# Designing a nanobody against Longimonas RimP

The surface this nanobody covers on RimP, a ribosome maturation factor from Longimonas, is one face of a helix and the exposed edge of a neighbouring β-strand. In the starting design, CDR3 pairs with the strand and reaches across to the helix, which CDR1 also touches.

Target sequence: MPNDASAPTTLDEKIRAVVASVLRPTEYFLVDIEIRGHRGTRVVEIFVDGDDGIGHDDLAAISRDVGFELDVDEVVPGSYTLDVSSPGIKRPLTAPRQYQKNVGRELRIKYDDPDDGSTQYDVVTLTAADNETVTIELPSGSTHTLPYHAIERAKIELPW

Starting nanobody: QVQLVESGGGLVQPGGSLRLSCAASGSFSSIYEMGWYRQAPGEQRESVASMTRDGTATYADSVKGRFTISRDNAKNTVALQMNSLKPEDTAVYYCHAMIMDENSARQYWGQGTQVTVSS

Predicted starting complex, target first:
Amino acid sequence: MPNDASAPTTLDEKIRAVVASVLRPTEYFLVDIEIRGHRGTRVVEIFVDGDDGIGHDDLAAISRDVGFELDVDEVVPGSYTLDVSSPGIKRPLTAPRQYQKNVGRELRIKYDDPDDGSTQYDVVTLTAADNETVTIELPSGSTHTLPYHAIERAKIELPW
Amino acid sequence: QVQLVESGGGLVQPGGSLRLSCAASGSFSSIYEMGWYRQAPGEQRESVASMTRDGTATYADSVKGRFTISRDNAKNTVALQMNSLKPEDTAVYYCHAMIMDENSARQYWGQGTQVTVSS
Repeated sequence: MPNDASAPTTLDEKIRAVVASVLRPTEYFLVDIEIRGHRGTRVVEIFVDGDDGIGHDDLAAISRDVGFELDVDEVVPGSYTLDVSSPGIKRPLTAPRQYQKNVGRELRIKYDDPDDGSTQYDVVTLTAADNETVTIELPSGSTHTLPYHAIERAKIELPW
Repeated sequence: QVQLVESGGGLVQPGGSLRLSCAASGSFSSIYEMGWYRQAPGEQRESVASMTRDGTATYADSVKGRFTISRDNAKNTVALQMNSLKPEDTAVYYCHAMIMDENSARQYWGQGTQVTVSS
């Protein structure tokens, strides 16, 4: 039986379903959702992106559509603020499609070595990514293919 | 935080006119879009009119030719001139703003003002 802890998971799942429905006919994808605050003061943050980025007009349209669907279904109890944004290049990668769009770039990555389980911190080249794994090339020339659950954090390594 | 404050609602006879106004205050770089929504009892909230920062206005079909939206970007205000009012225009009217901050679109709502068109 669900308890109070299930309510935040249930709210998250309901919001994700609305966002998925809104994004389905578009080229954009859900990166992440963050829900903060309490009933009456909640902030719902939705991060979306596209393979070639996302412009202001499309962000606004998605925000309108998500807001409409959330209100129609009364998904969020009480007053809330809706913030739909694209992640900046400095935010950690979280969705498989973010990795896929960044193949060829350097990542600063914290991950578990799949062979020995040791935690590694490296700047690597992202050479491939699909829905289940990424492939990285270390400065040594060695490669690893990692499931996403082995990656704790990855960020685009910026020249400056 | 952003706060929207509406004014100008009230009771008017059919065929009459009202002017709604709304001011945005708070911390923000610019307002991408301001406008008006309305909600009658038992109905879903619907868009009435909106205006982007560049002055492009959009109207619901039911109000075209009767309502005029105007916006003062320097004062962060929006107004709705409502002429030839009909009983079906009776609703709570909400000011709405879409604020674009770098790569973020945030929506804000006023508390609403009642417009009643009744003989």

All structures and effects here come from computational prediction, and none is confirmed by experiment. Residues are numbered sequentially along each chain, not by an antibody scheme. Every swap is in the nanobody, and each step is made on and compared with the template, the best design so far.

## 1. R106V

R106, in CDR3, rests against D83 on the target strand. With valine in its place, the modelled interaction gets stronger, and V106 enters the template. The contact with D83 remains. Valine's branched side chain favors an extended backbone, which may suit a segment that pairs with a strand.

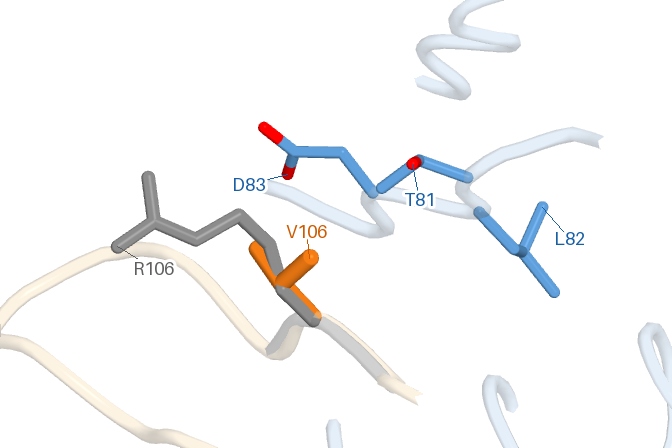
R106V beside target T81, L82 and D83, with the old side chain gray, the new one orange and target residues blue. Dashes in these pictures mark polar contacts in a single prediction; some don't hold up in repeat predictions, and the text doesn't count them.

## 2. Y32F/V106A

Y32, in CDR1, hydrogen-bonds to target D57 and lies against A60, while V106 contacts target D83. The double swap is predicted to impair binding severely and is dropped.

F32 only grazes target R64, and A106 still meets D83. Nanobody S104 loses its hydrogen bonds to target D83 and S85, though framework R45 gains a salt bridge to target D71. Either the lost tyrosine contacts or the smaller side chain at 106 could be responsible.

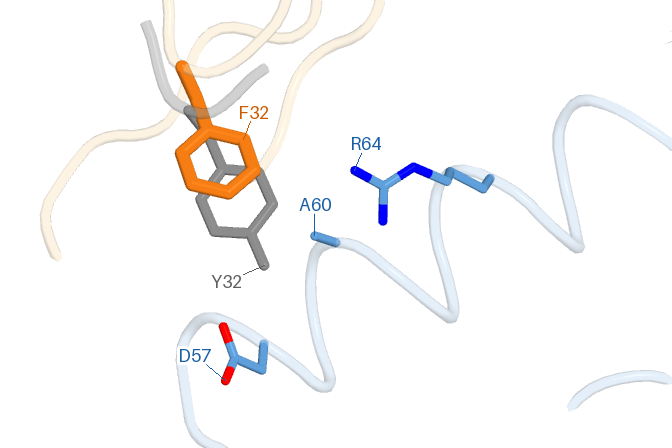
Y32F with target D57, A60 and R64.

## 3. Y32Q/A105D

Y32 again starts from its contacts with target D57 and A60. A105, in CDR3, sits against target L59 and pairs its backbone with V84. This variant is far less likely to bind, by the model, and the template stands.

No reliable pose emerges. Pressing a carboxylate against a leucine would plausibly be costly, but the effect of Q32 cannot be separated out.

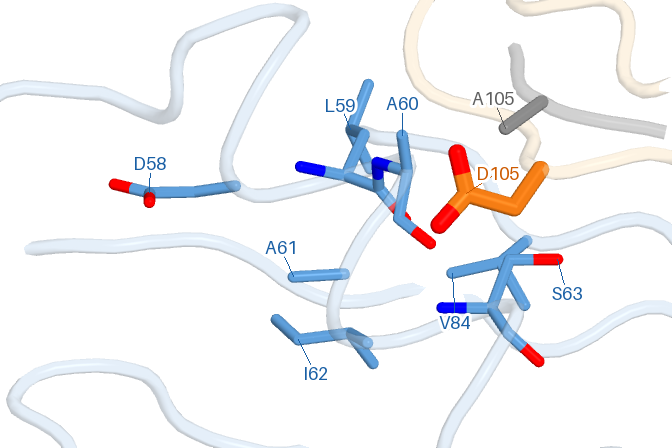
A105D, laid onto the template's pose, among target residues including L59, S63 and V84.

## 4. D101G

D101, in CDR3, makes only glancing contact with target H56. Glycine here is predicted to improve binding and is carried forward.

The backbone of G101 now hydrogen-bonds to H56, and nanobody R45 forms a salt bridge with target D71. Glycine may let the loop turn closer to the helix. The gain comes despite Y32 losing its bond to target D57 and S104 trading its bonds to target D83 and S85 for simple contact with S85, so those bonds appear dispensable.

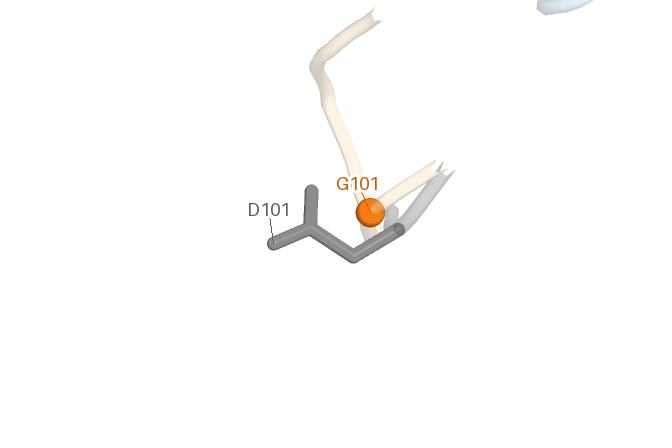
D101G, with no target residue close enough to be drawn.

## 5. Y32H

In the current template, Y32 leans on target A60. Histidine leaves the modelled interaction essentially unchanged, so tyrosine stays. H32 hydrogen-bonds to target R64, and framework W109 picks up contact with target L82. One modest contact at position 32 seems to stand in for another.

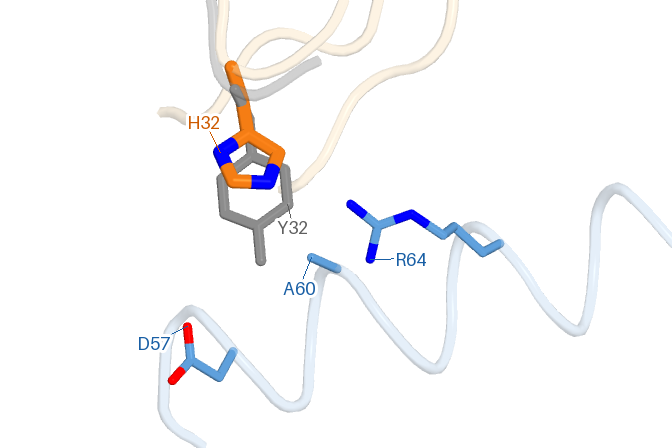
Y32H with target D57, A60 and R64.

## 6. V106R

V106 lies against target D83, and this swap restores the original arginine, now alongside G101. The modelled interaction gets much weaker, and valine is retained.

R106 touches target T81 and even forms a salt bridge with D83, but it also comes close to the target's positively charged R36. Nanobody Y108 loses its contact with T81. Repulsion and crowding probably outweigh the new ion pair, and the preference for valine agrees with step 1.

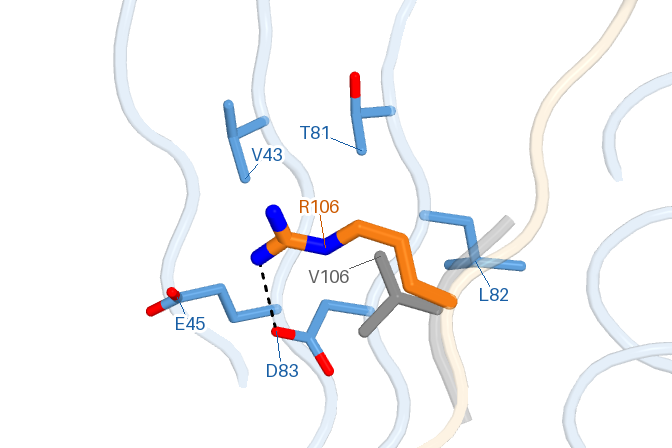
V106R with target V43, E45, T81, L82 and D83.

## 7. E102R/Q107F

Both positions are in CDR3. E102 hydrogen-bonds through its backbone to target H56. Q107 bonds to both the side chain and backbone of target S63, and pairs its own backbone with L82. Together the swaps are predicted to impair binding sharply, and neither is kept.

The backbone bonds to H56 and L82 survive, but F107 lies against target R64 with no bonds to S63. Losing that link to the helix is a likely cause, although the charge reversal at 102 may contribute.

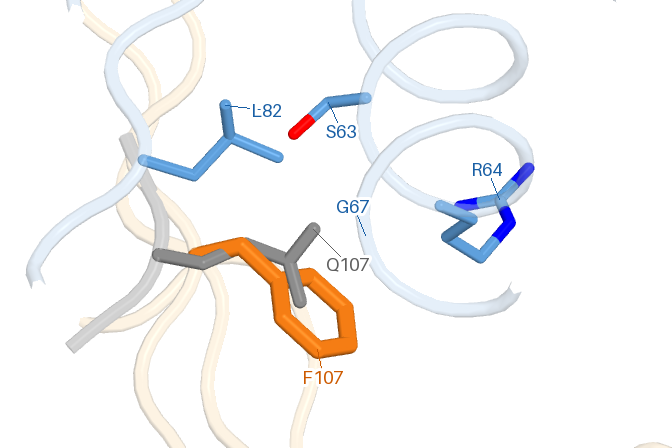
Q107F with target S63, R64, G67 and L82.

## 8. G101N/Q107Y

G101 supplies a backbone bond to target H56, and Q107 links target S63 and L82. By the model, the resulting design is much less likely to bind, so the template is unchanged.

N101 scarcely reaches H56. Y107 keeps the L82 pairing and rests on target S63 and R64, but its hydroxyl does not replace the glutamine's hydrogen bonds. Both swaps give up bonds to the helix, and either loss could matter.

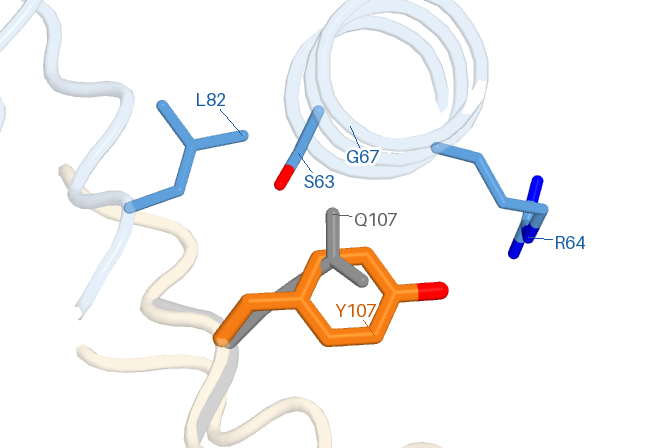
Q107Y with target S63, R64, G67 and L82.

## 9. N103G

N103, in CDR3, pairs backbone to backbone with target S86. Glycine makes no appreciable difference to predicted binding and is not adopted. The pairing persists, suggesting that the asparagine side chain adds little. Nanobody G101 and E102 lose their bonds to target H56 while Y32 moves against it, so those bonds alone may not explain the gain in step 4.

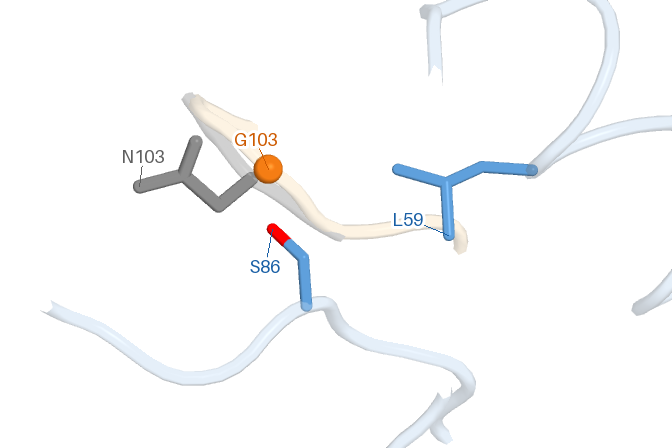
N103G with target L59 and S86.

## 10. M98E/M100F

These CDR3 methionines cover the target helix, M98 at A60 and R64, and M100 at H56 and A60. Replacing both makes the design far less likely to bind, by the model, and the methionines stay.

The complex cannot be placed with confidence. Glutamate might seem a partner for R64, but it also puts charge near nonpolar A60, and a rigid ring may fit less well than flexible methionine. Which swap matters more is unresolved.

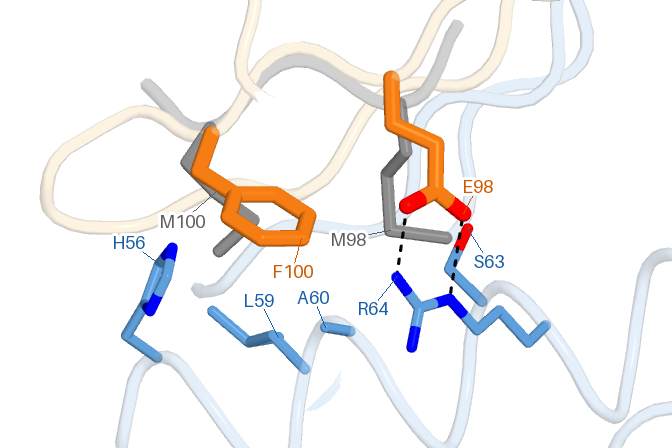
M98E/M100F with target H56, L59, A60, S63 and R64.

## 11. G101T/S104L

G101 bonds through its backbone to target H56, and S104, further along CDR3, touches target S85. The predicted result is a large loss of binding, and the pair is discarded. With no dependable pose, contacts offer no explanation. Threonine could restrict the turn, or leucine could be too bulky beside the strand.

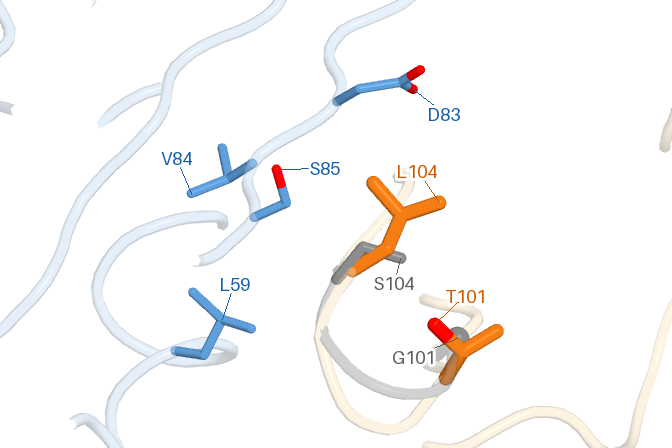
G101T/S104L with target L59, D83, V84 and S85.

## 12. N103I

N103 holds target S86 through its backbone. With isoleucine, the design is about as likely to bind, by the model, and asparagine remains. The pairing is intact and nothing new is contacted. As with glycine, a bond made by the backbone seems indifferent to the side chain.

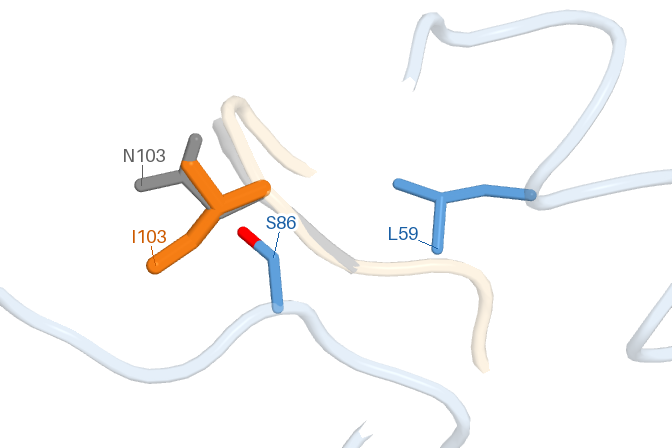
N103I with target L59 and S86.

## 13. V106Y/Q107Y

V106 contacts target D83, while Q107 bonds to target S63 and L82. With two tyrosines, the modelled interaction gets far weaker, and the template stands.

Y106 still meets D83. Y107 rests on target R64 and L82 and keeps the backbone pairing, but the S63 bonds disappear. That loss is common to steps 7, 8 and 13, which points to the glutamine's importance, though a second swap accompanies it each time.

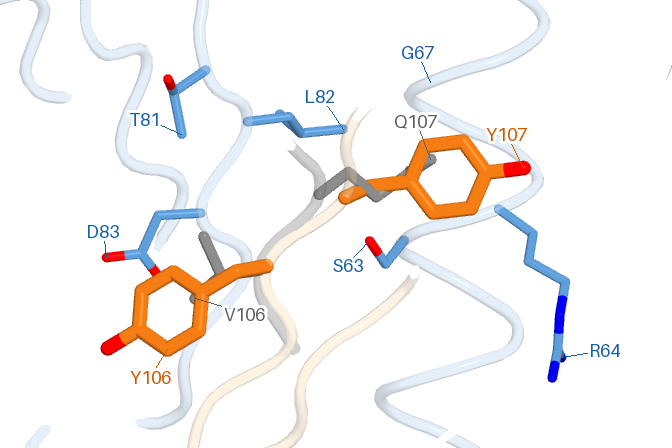
V106Y/Q107Y with target S63, R64, G67, T81, L82 and D83.

## 14. Y32H/N103R

Y32 leans on target A60, and N103 pairs with target S86. The combination is predicted to improve binding and becomes the template.

H32 only brushes target A60 and R64. R103 keeps the pairing, adds a hydrogen bond to the S86 backbone and reaches target G88. Framework Q44 also gains a backbone bond to target E74. Since Y32H alone is neutral in step 5, arginine is the likelier source of the gain, perhaps because it reaches the loop beyond the strand.

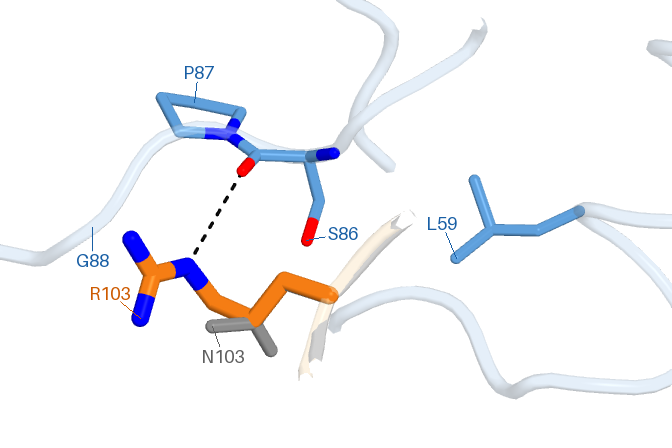
N103R with target L59, S86, P87 and G88.

## 15. M100Y/R103N

M100 covers target H56 and A60, and R103 engages target S86 and G88. The modelled interaction gets much weaker, so both swaps are dropped.

Y100 keeps H56 and bonds to target D57 but leaves A60, while N103 retains only the backbone pairing. Framework Q44 and R45 also lose their hold on target E74 and the salt bridge to D71. Undoing the arginine probably explains part of the decline, and a ring at 100 may add to it.

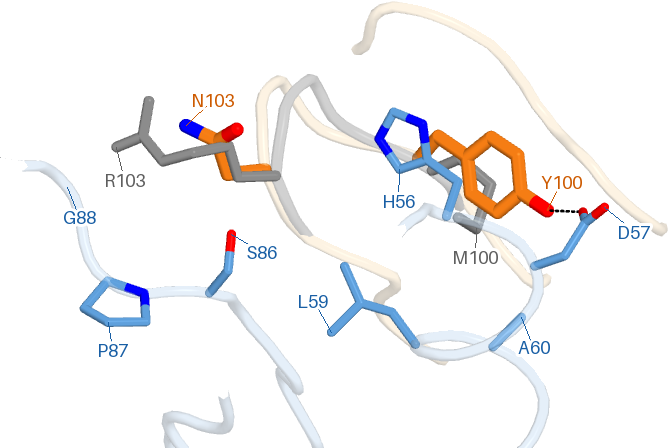
M100Y/R103N with target H56, D57, L59, A60, S86, P87 and G88.

## The resulting design

The best design comes from step 14 and carries Y32H/D101G/N103R/R106V. Its interface is confidently modelled, and it is far more likely to bind than the starting nanobody, by the model.

Final nanobody: QVQLVESGGGLVQPGGSLRLSCAASGSFSSIHEMGWYRQAPGEQRESVASMTRDGTATYADSVKGRFTISRDNAKNTVALQMNSLKPEDTAVYYCHAMIMGERSAVQYWGQGTQVTVSS

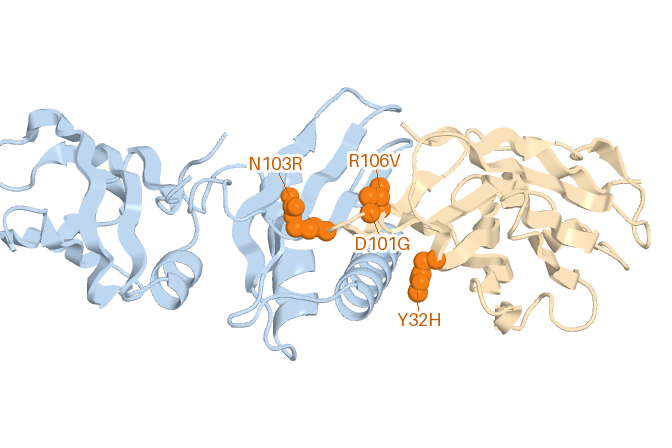
The whole final complex, with the target pale blue, the nanobody pale orange and side chains that differ from the start as orange spheres.

## What this target wants

The predictions favor a CDR3 that pairs with the target strand, with nanobody positions 103, 105 and 107 meeting target S86, V84 and L82. The clearest side-chain preferences are compact valine over arginine at 106, and glycine over aspartate at 101. Position 103 tolerates varied residues, with arginine apparently adding contact beyond the strand.

On the helix side, evidence from paired swaps favors keeping Q107 for hydrogen bonds to target S63, small nonpolar A105 against L59, and flexible M98 and M100 over A60. Position 32 accepts tyrosine or histidine. Nanobody E33 and R45 form salt bridges with target R64 and D71, and Y108 and W109 rest on target T81 and Y80, but these positions are untested.

The predictions argue against positive charge at 106, near target R36. More tentatively, they disfavor aromatic rings at 100 and 107, acidic residues at 98 and 105, and added bulk at 101 or 104.